The target is a ubiquitin-like protease family domain from the adzuki bean, *Phaseolus angularis*; proteases of this family cut ubiquitin-like modifiers from their precursors or from other proteins.

Target sequence: MAGFSGQTIRTCLSVLQLWNLYLHHLCIERRNATIYGFLHPIIIQSVGNISKKVQKYLIEMFEKARKEVYLAPYLHKGHWQLLVIVPHRSLVVLLCSLHKKANTLSIKNILEASLEAHSRLWGVSSVFRKKMQIITPNCRRQLDSYECGYYMMKHMHTIICTNITESWNTVYQPINYNIV

The binder is a 68-residue miniprotein.

Starting binder sequence: NISEKMIKEMSEEAKEAYKEMLSFIDKHSEELSEEDIKEARKVKDEQGALGAAFYLKFVILEKLAAKQ

Structure prediction before any mutation:
């Protein structure tokens, strides 16, 4: 189970469907819907056998929706984490309450290829050809005891409500984790 | 309010998840202070019932996590 007592992946996706619906409307009310985009929750689970489909989806989302920040729930080794993707900076922020290392991220190569393709489409300078950077801010270590990806969902809400778009390592220092 | 219209458009799995969330809140209602309930009413007025339900669920989860 994805670190949740008594829940299945199907149940977790149902809760995330509710959460994404709520957050979408919250963004509209807060007038930051042009900043934040939401990637389909199940996209990450198809990485292994349909990686070209995932890459195409990411490139099309980056090109068509043109958001500054994309929020993507990600299930890795039984734990829900949040991928925050900032295409114009070729940046991925991994928010994980279990402090998993980014080098075990199964979607890493697909993300890198997608961001490289996006960078080429938008620019021709050497700056836009830079490698994808993954950072793992030092989030408060927490276990999901009662809900499917509770801390991941809380990260999504805080990002939207406080308009976080940069300085990810500073915002998520241990002293600051209570703002989540 | 967007939450009531949104519930009508949800899948059956999402509707079941919403009902389970309300049941969880009822089961742990003793964890909620008067201040929590007052804030939930404000959230409901501004964001609808779904937002208020998530607010209350998260308040309860935080209080339960603080106990262990």
């Amino acid at each position: 189970m994805a670190g949740f007592s008594g829940q299945t992946i199907r149940t977790c996706l149902s809760v995330l469907q509710l959460w994404n619906l709520y957050l979408h409307h919250l963004c509209i009310e807060r007038r930051n819907a042009t900043i934040y985009g939401f990637l389909h929750p199940i996209i990450i689970q198809s990485v292994g056998n349909i990686s070209k489909k995932v890459q195409k989806y990411l490139i099309e989302m980056f090109e068509k929706a043109r958001k500054e920040v994309y929020l993507a729930p990600y299930l890795h080794k039984g734990h829900w984490q949040l991928l925050v993707i900032v295409p114009h900076r070729s940046l991925v922020v991994l928010l994980c309450s279990l402090h998993k290392k980014a080098n075990t991220l199964s979607i890493k190569n697909i993300l890198e290829a997608s961001l490289e393709a996006h960078s080429r489409l938008w620019g021709v300078s050497s700056v836009f050809r830079k490698k994808m950077q993954i950072i793992t801010p030092n989030c408060r270590r927490q276990l999901d005891s009662y809900e499917c990806g509770y801390y991941m969902m809380k990260h999504m809400h805080t990002i939207i409500c406080t308009n976080i778009t940069e300085s990810w390592n500073t915002v998520y220092q241990p002293i600051n984790y209570n703002i989540v | 309010n967007i939450s009531e219209k949104m519930i009508k458009e949800m899948s059956e799995e999402a509707k079941e998840a919403y009902k389970e969330m309300l049941s969880f809140i009822d089961k742990h209602s003793e964890e909620l202070s008067e201040e929590d309930i007052k804030e939930a009413r404000k959230v409901k007025d501004e964001q609808g019932a779904l937002g208020a339900a998530f607010y209350l669920k998260f308040v309860i989860l935080e209080k339960l996590a603080a106990k262990q």

The site is built mainly from two target helices. One runs from about R10 to E29 and offers S14, L18, W19, Y22 and H25; the other carries Y150, M153 and K154. Loops around M1 to G3 and D144 to E147 border them. The surface is greasy and aromatic in the middle, with charged residues around it. In the starting design, the binder's F54 and F58 lay on W19, M10 on L18 and L21, and K57 formed a salt bridge with E147. All of these structures, and every verdict on binding below, were computed; nothing was measured in the laboratory.

The first design combined K5I, in the binder's N-terminal loop, with A14L on its first helix. K5 had no steady partner, and A14 only grazed the target's L18. Predicted binding was improved, and both substitutions were carried forward. L14 now reached S14, Q17 and L18, while I5 still had no steady contact. The larger nonpolar side chain at 14 probably covered more of the greasy surface around L18, though the pair was not separated.

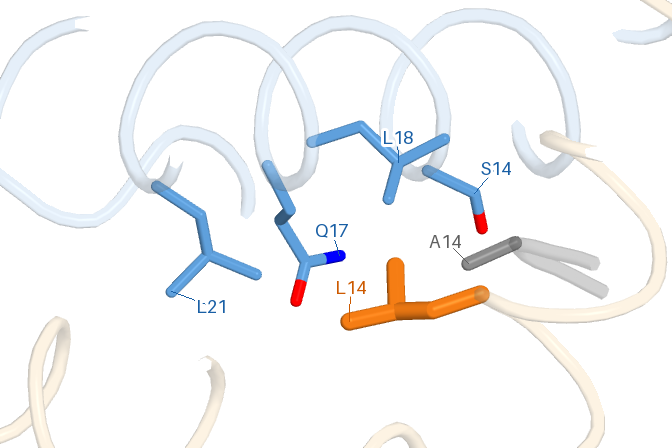
Close-up of A14L, with the old side chain in gray, the new one in orange and target residues S14, Q17, L18 and L21 in blue. The close-ups each come from a single predicted structure, whose polar contacts are dashed; the description keeps to bonds found in a majority of the models.

The next design brought together E4P and K8E in the N-terminal loop and L64M on the third helix. Neither loop residue had a steady contact, and L64 made only a slight one with the target's Y146. The predicted effect was positive, and the trio joined the working design. None of the new side chains held a steady contact; instead, I2 settled on I28 and I5 on L21 and H25, while E62 lost its packing on Y150. Proline may have stiffened the loop in a helpful shape, but that is a guess, and credit cannot be divided among the three.

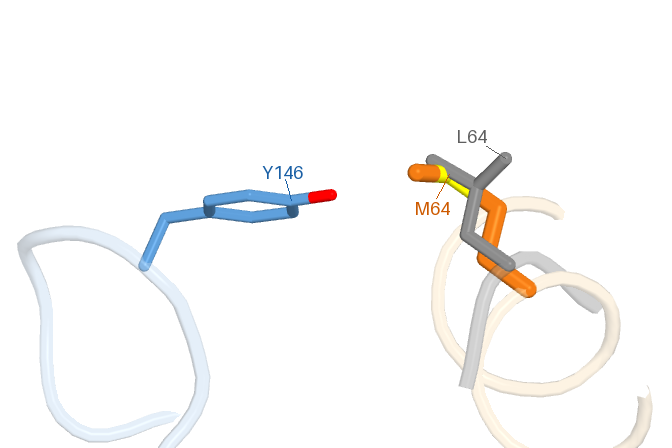
Close-up of L64M, with the target's Y146 drawn.

M10E and Y18F came next. M10 sat in the loop against the target's L18, and Y18, on the first helix, lightly touched the same leucine. The combination was predicted to be strongly damaging, so the working design stood. The binder shifted: E10 found no steady partner, F18 still only brushed L18, and I2 and I5 lost their contacts, although L50 gained L21 and E62 regained Y150. A negative charge is a poor replacement for a nonpolar side chain facing a leucine, which probably contributed.

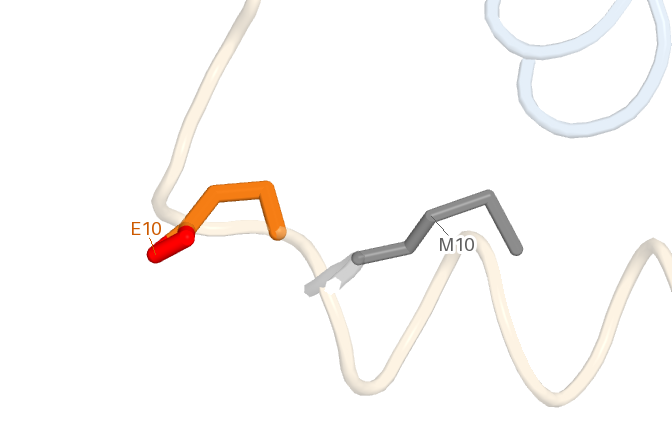
Close-up of M10E, with the old binder laid onto the new pose and no target residue close enough to be drawn.

L61N was tested alone. This third-helix leucine packed on the target's Y150, close to Y146 and E147. Predicted binding was improved, and N61 entered the working design. The contact with Y150 remained, so the listed contacts do not account for the gain; a polar side chain may simply be more at ease in these partly polar surroundings.

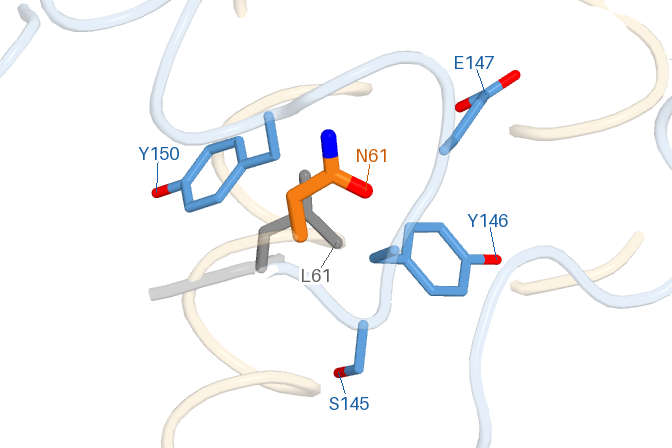
Close-up of L61N, with target residues S145, Y146, E147 and Y150 drawn.

A more acidic patch was then tried with N61D and E62D on the third helix, together with E13I on the first. E13 hydrogen-bonded to the target's S14, N61 packed on Y150, and E62 both engaged Y150 and formed a salt bridge with K154. Predicted binding was sharply reduced, the prediction no longer settled on a placement for the binder, and the substitutions were dropped. D61 would put a negative charge near the target's E147, a plausible source of repulsion, but the three changes were not tested apart.

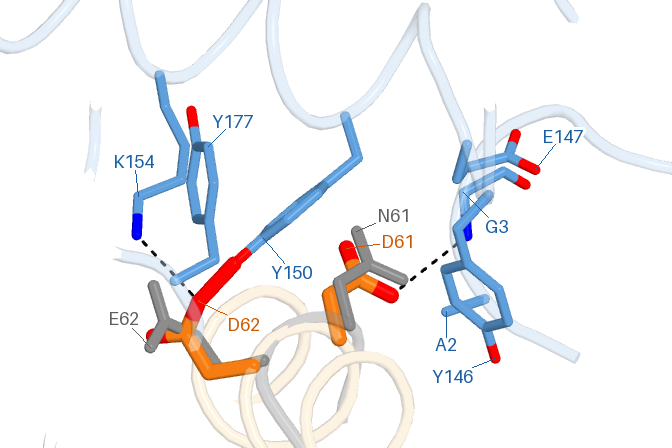
Close-up of N61D and E62D, with target residues A2, G3, Y146, E147, Y150, K154 and Y177 drawn.

The following design joined S3K in the loop, F24L on the first helix and F58I on the third. S3 barely met the target's H25, F24 lay against E147, and F58 spanned W19, Y150 and M153. The predicted effect was strongly negative, with no dependable arrangement of the complex, and the working design was kept. Exchanging two aromatic rings for smaller aliphatic side chains may have cost packing, but the blame cannot be assigned to either one.

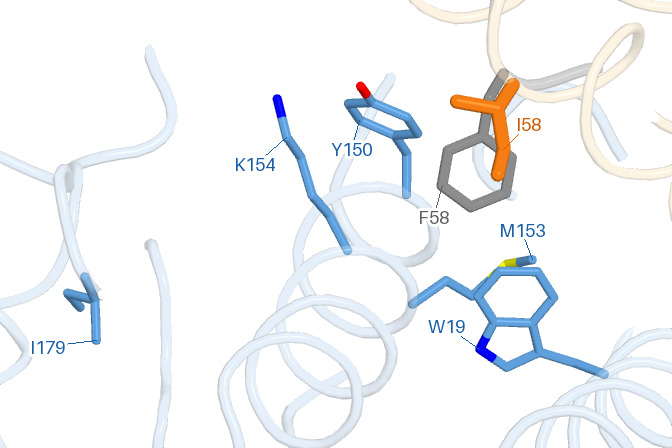
Close-up of F58I, with target residues W19, Y150, M153, K154 and I179 drawn.

M21R, A65M and Q68I altered three places with only light contacts: M21 near the target's L18, A65 near Y151 and Q68 near S145. Together they were predicted to be severely damaging, the binder's position became uncertain, and none was retained. Arginine at 21 would bring a charge towards a nonpolar leucine, one possible reason among several.

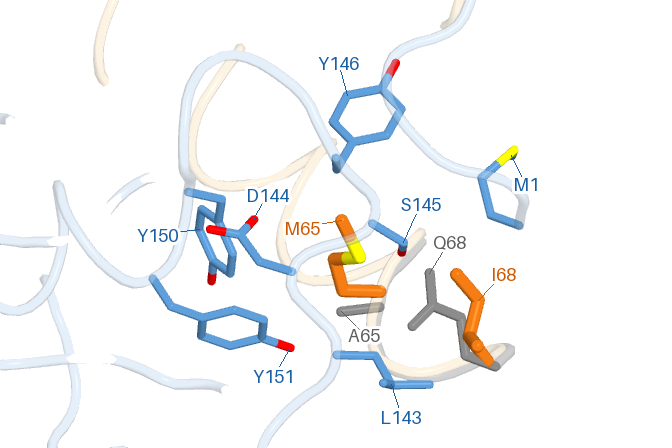
Close-up of A65M and Q68I, with the variant laid onto the earlier design's pose and target residues M1, L143, D144, S145, Y146, Y150 and Y151 drawn.

Y18F returned, this time with E62P. Y18 still made only a glancing contact with L18, whereas E62 held Y150 and paired with K154. Predicted binding fell steeply, the complex could not be placed with confidence, and the working design did not change. Proline removes the negative charge that paired with K154 and generally fits poorly within a helix, so E62P is the likelier culprit, though this was not isolated.

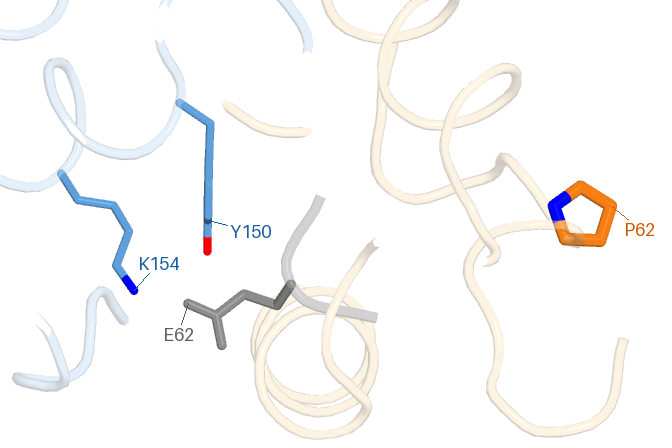
Close-up of E62P, with the variant laid onto the earlier design's pose and target residues Y150 and K154 drawn.

Another design carried I5Q in the loop, F24Y on the first helix and K57L on the third. I5 packed on L21 and H25, F24 on E147, and K57 made a salt bridge with E147. The set was predicted to be highly damaging, leaving no trustworthy pose, and was set aside. Glutamine is less suited than isoleucine to a nonpolar neighbor such as L21, and leucine cannot form the salt bridge; either could have mattered.

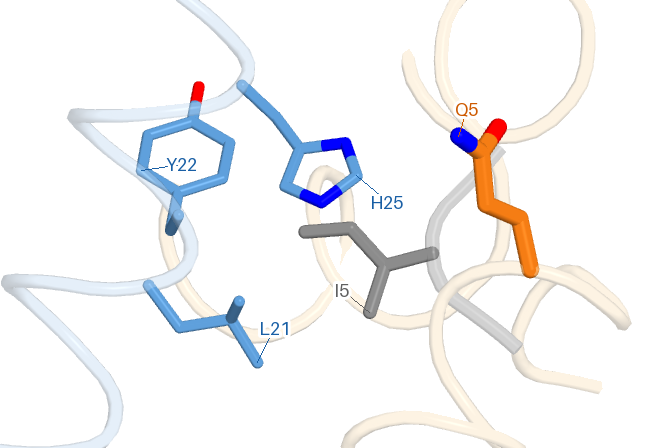
Close-up of I5Q, with the variant laid onto the earlier design's pose and target residues L21, Y22 and H25 drawn.

K57 was changed again, now to phenylalanine, alongside S3G and M10L in the loop. S3 grazed H25, M10 packed on L18 and L21, and K57 still paired with E147. Predicted binding was improved, and all three substitutions were taken into the working design. F57 gave up E147 for M1 and M153, L10 kept L18, and G3 still grazed H25. Elsewhere, E20 reached T11, M21 reached V15, and N61 hydrogen-bonded to Y146. An aromatic ring suits two methionines, which may have offset the lost salt bridge, but the three changes arrived together.

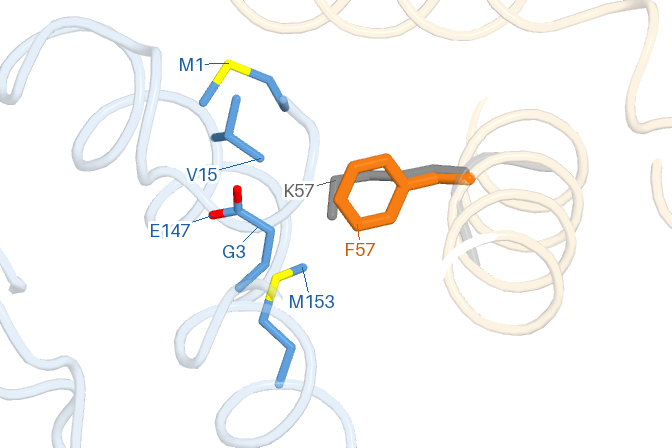
Close-up of K57F, with target residues M1, G3, V15, E147 and M153 drawn.

The next design paired L50K with N61H, both on the third helix. L50 packed on L18, while N61 hydrogen-bonded to Y146 and also touched Y150. The predicted effect was strongly negative, the binder had no reliable placement, and the working design was left alone. Lysine would set a charge against nonpolar L18, a likely problem, although the bulkier histidine could have contributed.

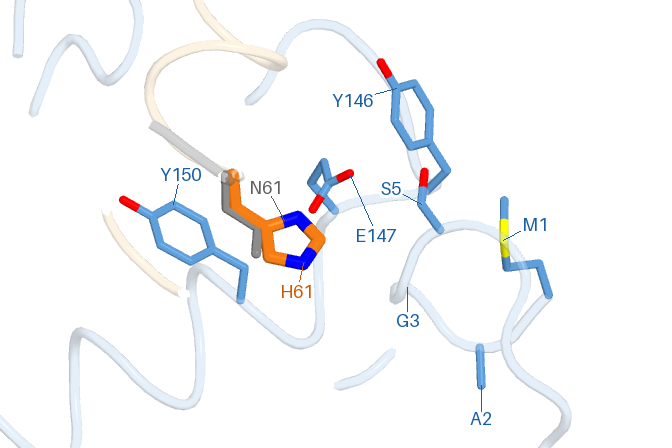
Close-up of N61H, with target residues M1, A2, G3, S5, Y146, E147 and Y150 drawn.

F54Y and F57Y each added a hydroxyl to a third-helix ring. F54 packed on L18, W19, Y22 and M153, and F57 on M1 and M153. The pair was predicted to be strongly damaging and was not kept. Y54 gained hydrogen bonds to the backbone of V15 and W19 but lost L18; Y57 lost M1, M21 lost V15, and N61 lost Y146. Placing polar groups in a largely nonpolar area probably cost more than the new hydrogen bonds returned.

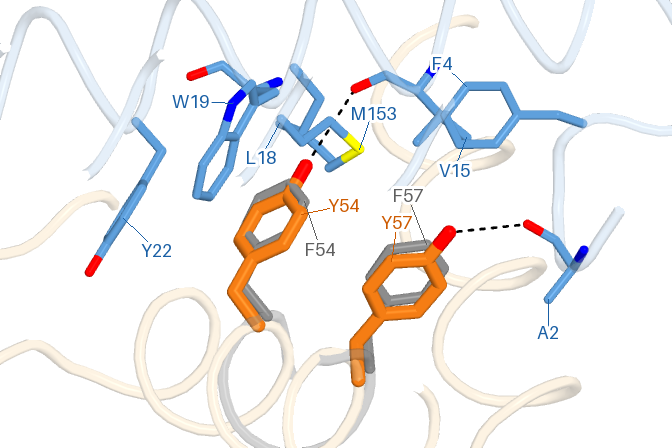
Close-up of F54Y and F57Y, with target residues A2, F4, V15, L18, W19, Y22 and M153 drawn.

E13M and L14H on the first helix were then combined with F58A on the third. E13 had a salt bridge with R10 and a hydrogen bond to S14, L14 covered Q17 and L18, and F58 touched W19, Y150, M153 and K154. Predicted binding was essentially unchanged, so the working design stayed in place. M13 barely met Q17, H14 lay on L18 and L21, A58 kept only Y150, and A17 gained L18. The contacts do not explain why such losses were tolerated; gains and costs may have cancelled.

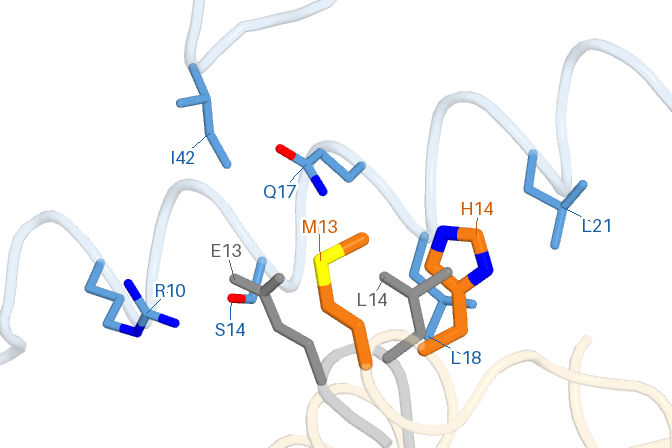
Close-up of E13M and L14H, with target residues R10, S14, Q17, L18, L21 and I42 drawn.

L10S was made alone, in the loop where L10 packed on the target's L18. It was predicted to be severely damaging, the pose became unreliable, and L10 was kept. Serine is smaller and polar, so the likely cause is the loss of nonpolar contact with L18.

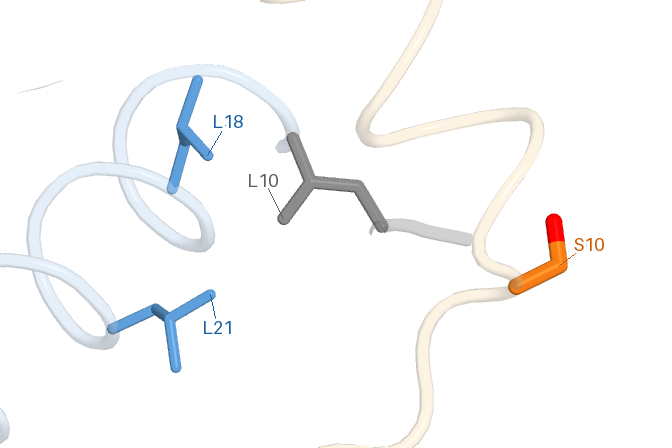
Close-up of L10S, with the variant laid onto the earlier design's pose and target residues L18 and L21 drawn.

The last design joined F54L with E62Q on the third helix. F54 lay across L18, W19, Y22 and M153, and E62 packed on Y150 and paired with K154. Predicted binding was greatly reduced, and neither substitution was adopted. L54 lost M153, and Q62 kept Y150 without the salt bridge. L14, Q47 and F57 picked up contacts with S14, Y22 and V15, while I2, A17 and M21 lost some. The missing ring and the missing charge are both reasonable explanations.

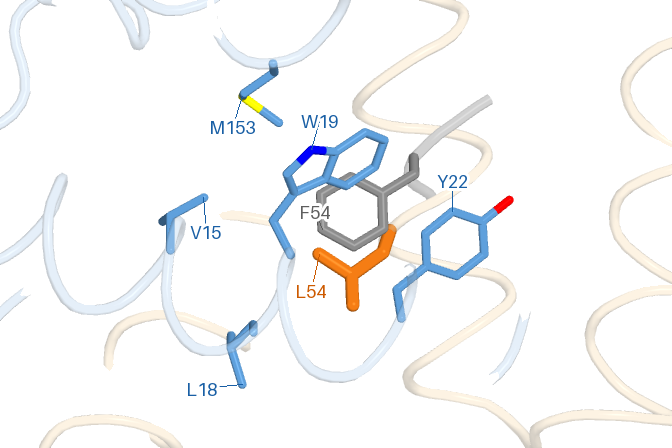
Close-up of F54L, with target residues V15, L18, W19, Y22 and M153 drawn.

The best design overall was therefore the one that gained S3G, M10L and K57F. It also carries E4P, K5I, K8E, A14L, L61N and L64M, and its predicted binding is far better than that of the starting design.

Final binder sequence: NIGPIMIEELSEELKEAYKEMLSFIDKHSEELSEEDIKEARKVKDEQGALGAAFYLFFVINEKMAAKQ

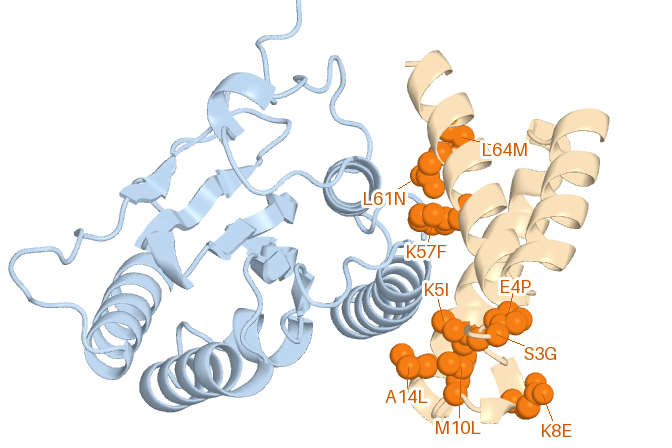
The whole final complex, with the target in pale blue, the binder in pale orange and the side chains that differ from the start as orange spheres.

For this target, the predictions favor a nonpolar core on the binder facing L18, W19, Y22 and M153. The clearest demand is at position 10, where leucine served well and serine alone was ruinous; glutamate also failed there, though in company. Position 54 appears to want phenylalanine, since both tyrosine and leucine appeared in failed pairs. Phenylalanine also looks suitable at 57, beside M1 and M153, while leucine and tyrosine there came only in failed combinations. L50 and I5 are best kept nonpolar, with the same caution.

Around this core, polarity has its place. Asparagine at 61 was favored on its own near Y146 and Y150, whereas aspartate and histidine appeared only in failed sets. Glutamate at 62, facing Y150 and K154, is worth preserving: aspartate, proline and glutamine all accompanied large predicted losses. Positions 13, 14 and 58 look more forgiving, because one joint change at all three left predicted binding level, but that does not show that each is free to vary. Above all, the predictions advise against putting charged or small polar side chains opposite L18, and against trimming or decorating the ring at 54.